Refining a nanobody against a DUF4242 domain-containing protein

The starting design is a 119-residue nanobody that sits against a helix and a neighbouring strand of its target, a DUF4242 domain-containing protein from Rhodobacterales. All structures and effects on binding described here are computed, not measured.

Target sequence: MSLQLLCRLDTTDPAALRAALSDDAEDQRNAGLSLLQLWTEDGANTLWCLFEANDRAKAEAWLQRAAADTHGRRAGVTGSQAHFLRTA

Starting nanobody: EVQLVESGGGLVQPGGSLRLSCAASGFTIGDYSISWVRQAPGKGLEWVSYISGGEGRTNYADSVKGRFTISRDNSKNTLYLQMNSLRAEDTASYYCARFEDGLWMFDVWGQGTLVTVSS

Co-folded model of the target and the binder:
């Protein structure tokens, strides 16, 4: 079954974070990630992203690069989570 | 106490090689994904390579592929970065950093070791 990556991003500036995610589209594609869904959490400053992950190793590298990139904090990120998932 | 300590940096000529070490204490290095991340003078952080916990899957930034090799020796609780064919643009402080599963962040950083590539 296909591998998926579910991400949660808490932020003080949801618009800036959404723009940053859009600007990252080429790096996501090069990492084998296809954005399937982007949500804003009702009543919270939280974005949820669901990706199809076509290459586990490249997706892991993308997570490491994103964690190292200090620009994420400029979009007001205050918390984050990422989980690799498969259909049960 | 959880700690990472890098060593092995120094001055090297272009085309040369160095091996960096990252000694872990307070946790088992093989249970975590660990990365090398570098910072050139006056620049931001650039991710270089990681090795995953468990099976030891590796990946590299395009800028270092084919020249750098990450490895781990669980019996010594130590991570290595073998750097070959060094270039001036590899000049940086090199850090190892532990990735916290599920939190999408590095929670333990070493103090760094300086690599200078200059003729």
């Amino acid at each position: 079954m296909s591998l998926q990556l579910l991400c949660r991003l808490d932020t003080t500036d949801p618009a800036a974070l959404r723009a940053a995610l859009s600007d990252d589209a080429e790096d996501q594609r090069n990492a084998g990630l296809s954005l399937l869904q982007l949500w804003t959490e009702d009543g919270a400053n939280t974005l949820w992203c669901l990706f199809e992950a076509n290459d586990r190793a490249k997706a892991e590298a993308w997570l490491q690069r994103a964690a190292a990139d200090t620009h994420g904090r400029r979009a007001g990120v205050t918390g984050s989570q990422a989980h690799f998932l498969r259909t049960a | 106490e959880v700690q990472l300590v890098e060593s092995g940096g120094g001055l090297v000529q272009p085309g040369g090689s160095l091996r960096l070490s990252c000694a872990a204490s307070g946790f088992t290095i093989g249970d975590y994904s660990i990365s090398w991340v570098r910072q050139a003078p006056g620049k931001g952080l650039e991710w270089v390579s990681y090795i995953s916990g468990g099976e030891g899957r590796t990946n590299y930034a395009d800028s270092v592929k084919g020249r750098f090799t990450i490895s781990r020796d669980n019996s010594k609780n130590t991570l290595y970065l073998q750097m070959n064919s060094l270039r001036a643009e590899d000049t940086a402080s090199y850090y190892c950093a532990r990735f916290e599963d599920g939190l999408w962040m590095f929670d333990v950083w070493g103090q760094g070791t300086l690599v200078t590539v200059s003729s």

Numbering is sequential along each chain and follows no antibody scheme. The binder's S35, W47, Y50, N59, F99 and F106 line the target helix from A57 to A68. In CDR3, G102 and L103 hydrogen-bond through their backbones to the target strand at A82 and S80, while W104 lies between helix and strand. Each step alters the running best, initially this design.

Step 1 makes the replacement Y50F in CDR2. The tyrosine hydrogen-bonds to the target's E60 and A57 backbone and rests against E60, A61 and Q64. With Y50F, the design likely ranks far above the running best as a binder, and it is carried forward. The phenylalanine lies against all of those residues without the hydrogen bonds. In this setting, burying a hydroxyl beside E60 may cost more than its bonds repay.

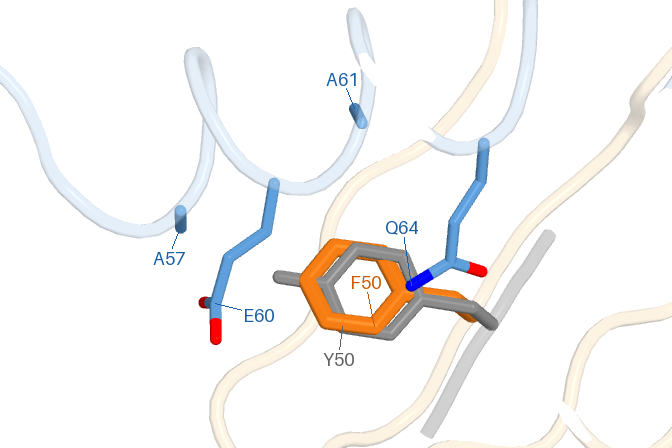
Y50F beside target A57, E60, A61 and Q64, with the old side chain gray, the new one orange and the target's residues blue. The close-ups each come from a single predicted structure, whose polar contacts are dashed; only those that persist from model to model count as bonds in the text.

Step 2 tries D101E in CDR3, where the aspartate only grazes target A82. Benchmarked against the running best, the variant ranks higher for predicted binding and is kept. The glutamate forms a salt bridge with target R56 and reaches F84, although it also nears the like charge of E60. Its extra methylene probably brings useful surface within reach.

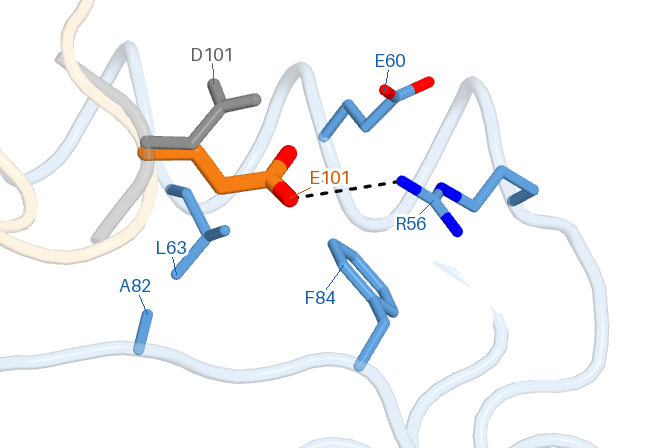
D101E among target R56, E60, L63, A82 and F84.

Step 3 combines F50I, S52R, F99Y and L103Y. The binder's F50 and F99 cover the target helix, S52 brushes target E60, and the L103 backbone bonds to target S80. The variant is predicted to engage the target far less strongly than the running best and is dropped. It has no reliable placement on the target, so contacts cannot explain the loss, and no single replacement can be blamed.

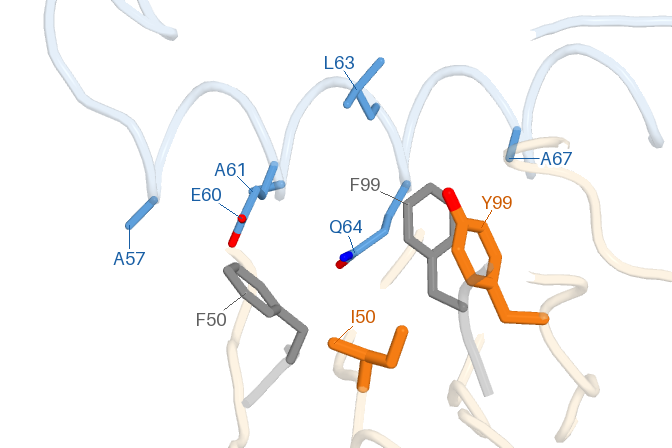
F50I and F99Y with target A57, E60, A61, L63, Q64 and A67.

Step 4 introduces S35D in CDR1, where the serine hydrogen-bonds to target Q64. Binding is expected to fall sharply, so the serine stays. The aspartate touches Q64 without bonding to it, and the binder's W47 loses a bond to Q64 that appeared in step 2. A carboxylate is costly to strip of water, and here it probably finds no partner to compensate.

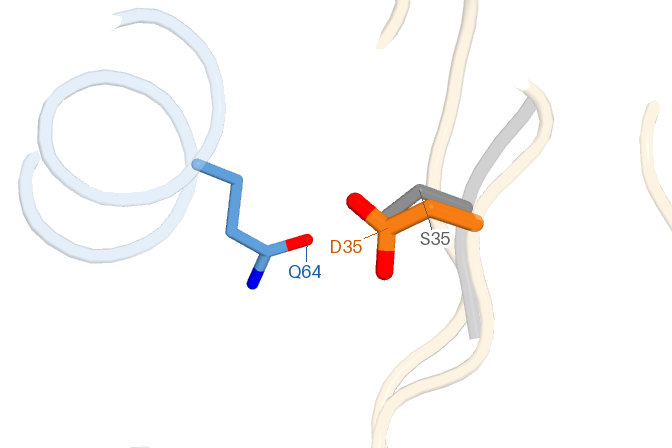
S35D next to target Q64.

Step 5 brings together F50M, F99N, E101N and W104R. Both phenylalanines rest on the target helix, E101 pairs with target R56, and W104 nestles among target C7, L9, W62, L63, A66 and S80 to A82. With these replacements, the design likely ranks far below the running best as a binder and is set aside. No dependable pose emerges. Removing so much aromatic surface is a plausible cause, though the individual effects cannot be separated.

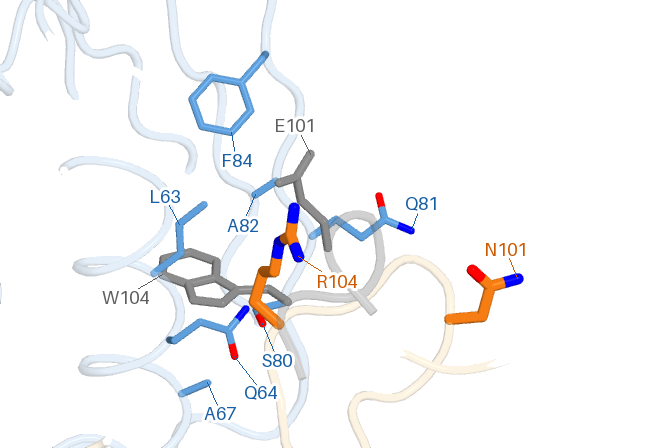
W104R and E101N with target L63, Q64, A67, S80, Q81, A82 and F84.

Step 6 takes F99N alone, replacing a CDR3 ring that lies against target L63, Q64 and A67. Compared with the running best, the variant ranks lower for computed binding and is not kept. The asparagine hydrogen-bonds to Q64, but the binder's S33 and W47 lose their bonds to that residue. New polar contacts, here and elsewhere, apparently cannot make up for a broad nonpolar face on the helix.

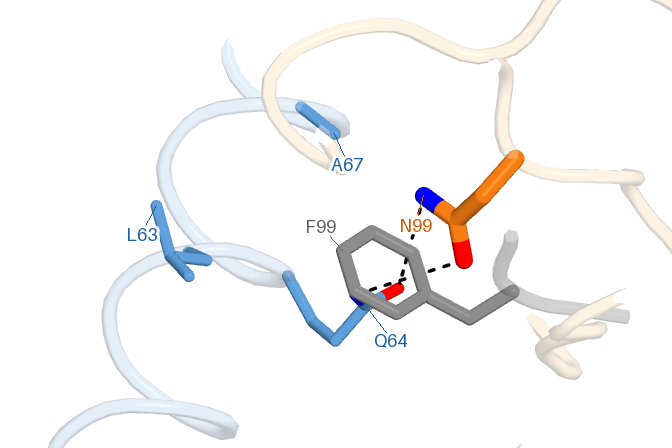
F99N facing target L63, Q64 and A67.

Step 7 alters CDR3 with F99S, E101Y, G102V and F106L. The binder's F99 and F106 cover the target helix between L63 and A68, E101 meets target R56 and F84, and G102 bonds backbone to backbone with target A82. As modelled, the variant engages the target far less strongly than the running best, which stands. Its position is too uncertain to read contacts from. Losing the rings or crowding the glycine's place could each contribute.

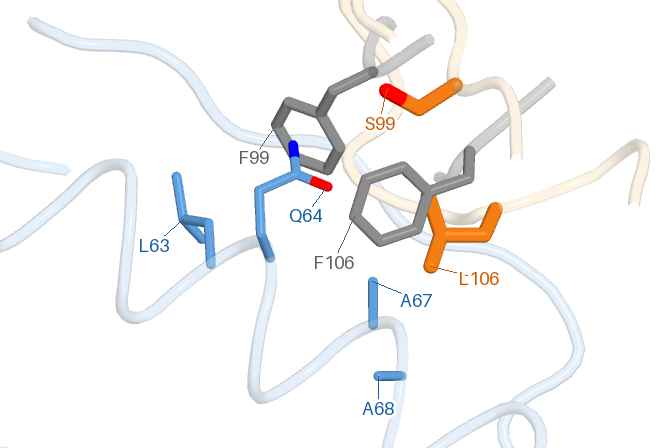
F106L and F99S with target L63, Q64, A67 and A68.

Step 8 isolates F99S, again replacing the ring over target L63, Q64 and A67. Binding is expected to fall steeply, and F99 remains. Like asparagine, the serine bonds to Q64 while the binder's S33 and W47 stop doing so. The binder's F50 also loses touch with target A61. Serine is smaller still and probably leaves more of the helix uncovered.

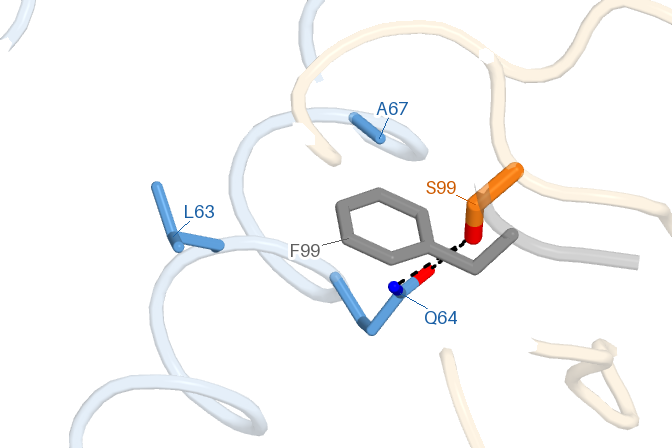
F99S beside target L63, Q64 and A67.

Step 9 makes F106W in CDR3, where the phenylalanine contacts target Q64, A67 and A68. With F106W, the design likely ranks above the running best as a binder and takes its place. The tryptophan touches the same residues, while the binder's W104 gains target R74 and its L45 and W109 leave target H71. Alanines make a low, nonpolar patch on a helix, which the wider ring may cover more fully.

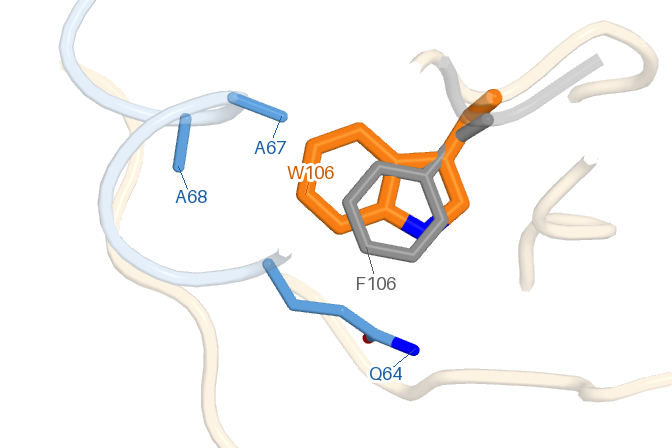
F106W against target Q64, A67 and A68.

Step 10 tries L103V, at a CDR3 residue whose backbone hydrogen-bonds to target S80. Set against the running best, the variant ranks far lower for predicted binding and is discarded. The valine hardly reaches S80, the backbone bond to target A82 passes from the binder's G102 to E101, and W104 loses target R74. This suggests that the shorter side chain changes how the loop lines up with the strand.

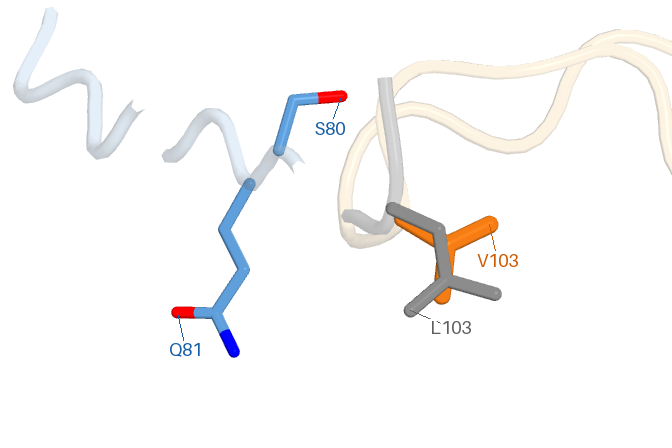
L103V near target S80 and Q81.

Step 11 introduces W106H, replacing the tryptophan over target Q64, A67 and A68. The variant is predicted to engage the target much less strongly than the running best, so W106 stays. The histidine keeps those neighbours and adds a hydrogen bond to Q64, but the binder's S33 loses its own bond there and W104 loses target R74. A smaller, more polar ring probably suits the alanine patch poorly.

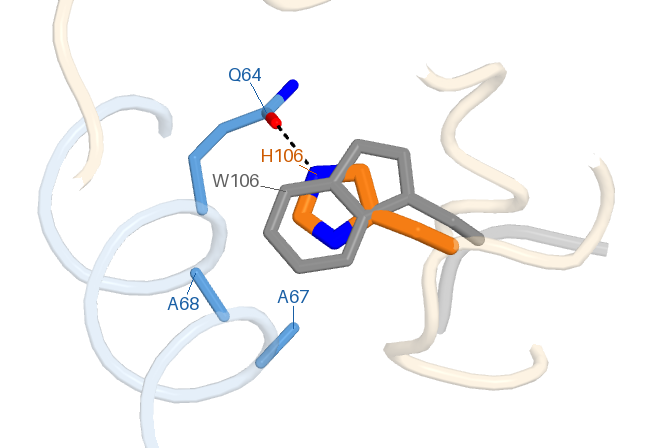
W106H with target Q64, A67 and A68.

Step 12 combines F50Y, R57I, E101V and M105R. The binder's F50 rests on target E60, A61 and Q64, and M105 has no lasting target contact. Its R57 forms a salt bridge with target E60 while near the like-charged R56. Its E101 does the reverse and also touches target F84. For this combination, binding is expected to rise, and all four replacements are carried forward.

The restored Y50 bonds to the target's A57 backbone, while target E60 now bonds to the binder's S33 and touches F99. V101 sits against target E60, A82 and F84, I57 only skims target A57, and R105 finds no steady partner. Shedding charges that were each both attracted and repelled may help, but no replacement can be credited alone. The tyrosine's return cautions that the preference in step 1 may depend on its surroundings.

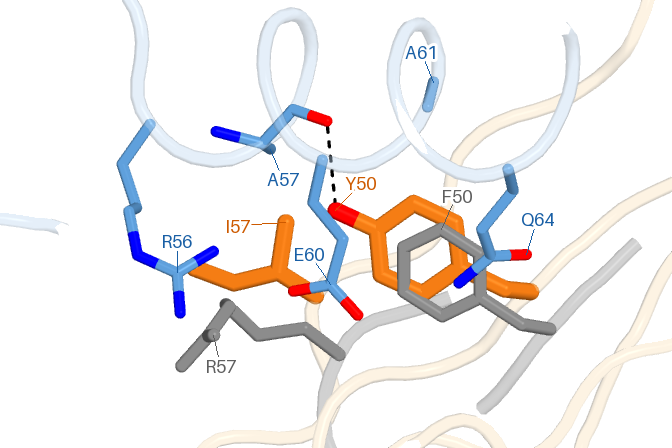
F50Y and R57I with target R56, A57, E60, A61 and Q64.

Step 13 makes F99H, where the phenylalanine now contacts target E60, L63 and Q64. With F99H, the design likely ranks far below the running best as a binder and is dropped. It yields no trustworthy pose to inspect. Taken with asparagine and serine, histidine suggests that this position needs nonpolar bulk and that a ring shape alone is not enough.

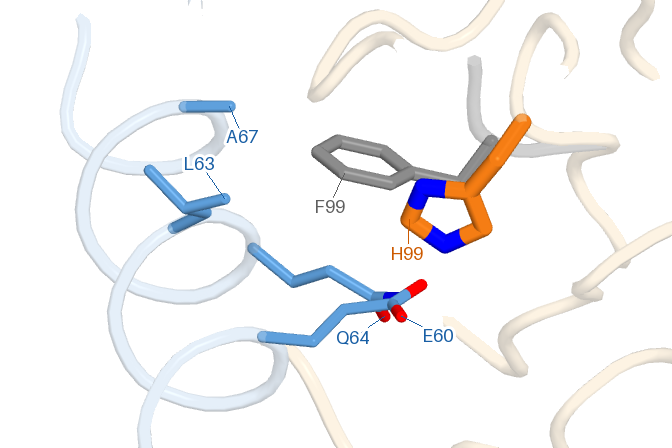
F99H, laid onto the earlier design's pose, with target E60, L63, Q64 and A67.

Step 14 tries W104Y. The tryptophan touches target C7, L9, W62, L63, R74 and S80 to A82, and hydrogen-bonds to the L63 backbone. Benchmarked against the running best, the variant ranks far lower for modelled binding, so W104 is retained. The variant cannot be placed with confidence. Tyrosine probably can neither fill the space between helix and strand nor reproduce the geometry of the tryptophan's bond.

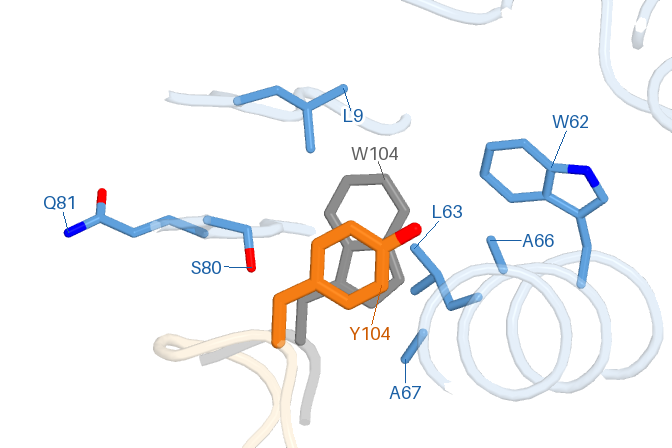
W104Y among target L9, W62, L63, A66, A67, S80 and Q81.

Step 15 introduces V101G, where the valine meets target E60, A82 and F84. The variant is computed to engage the target far less strongly than the running best and is not kept. The glycine makes only glancing contact with A82, and the binder's F99 loses target E60. Lost packing on F84 is a likely cause, perhaps along with a more flexible loop.

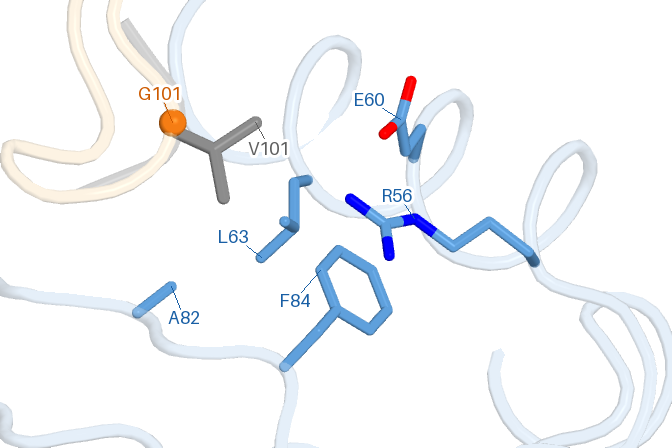
V101G with target R56, E60, L63, A82 and F84.

Step 16 makes V101I, replacing the same valine against target E60, A82 and F84. Binding is expected to hold about level, and the running best keeps its valine. The isoleucine retains E60 and F84 but not A82, and the binder's F99 again loses E60. Glutamate, valine and isoleucine all reach target F84, whereas aspartate and glycine do not, which points to that contact as the useful one.

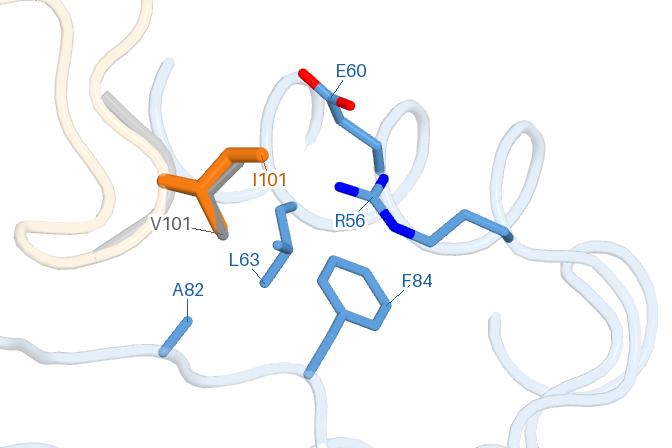
V101I with target R56, E60, L63, A82 and F84.

Step 17 tries L103I, at the leucine whose backbone bonds to target S80. With L103I, the design likely ranks alongside the running best as a binder, and the leucine stays. Like valine in step 10, isoleucine scarcely touches S80, so neither that lost bond nor branching near the backbone readily explains valine's result. Here the binder's G102 keeps its bond to target A82. A leucine-sized side chain may preserve the loop's alignment, though the neighbouring residues have also changed since step 10.

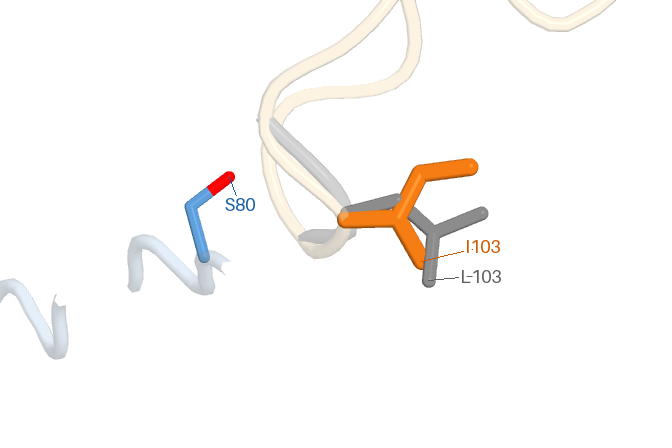
L103I next to target S80.

The best design overall is the one from step 12. It differs from the start by R57I, D101V, M105R and F106W, with position 50 back at tyrosine. It ranks far above the start for predicted binding, and its interface is modelled with confidence.

Final nanobody: EVQLVESGGGLVQPGGSLRLSCAASGFTIGDYSISWVRQAPGKGLEWVSYISGGEGITNYADSVKGRFTISRDNSKNTLYLQMNSLRAEDTASYYCARFEVGLWRWDVWGQGTLVTVSS

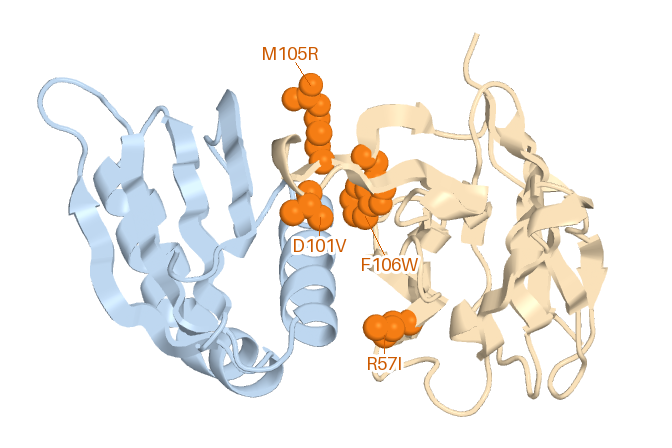
The whole final complex, with the target pale blue, the binder pale orange and the side chains that differ from the start as orange spheres.

Against this target, the predictions favor a binder whose CDR3 lays large, mostly nonpolar side chains on the helix and the adjoining strand. The core is tryptophan at 104 between the two, phenylalanine at 99 over target L63 and Q64, and a broad aromatic at 106, preferably tryptophan, over target A67 and A68. Position 101 appears to need enough side chain to reach target F84, with valine and isoleucine about equal. Leucine or isoleucine suits 103, beside a G102 that bonds to the target strand. Outside CDR3, the favored designs have phenylalanine or tyrosine at 50 and keep S35 and W47 around target Q64. The binder's I57 and R105 arrive only as part of a group, so their own value is unknown.

The predictions disfavor aspartate at 35, small or polar residues at 99, glycine at 101, valine at 103, tyrosine at 104 and histidine at 106. In particular, they argue against giving up nonpolar cover on the helix for a new hydrogen bond to target Q64.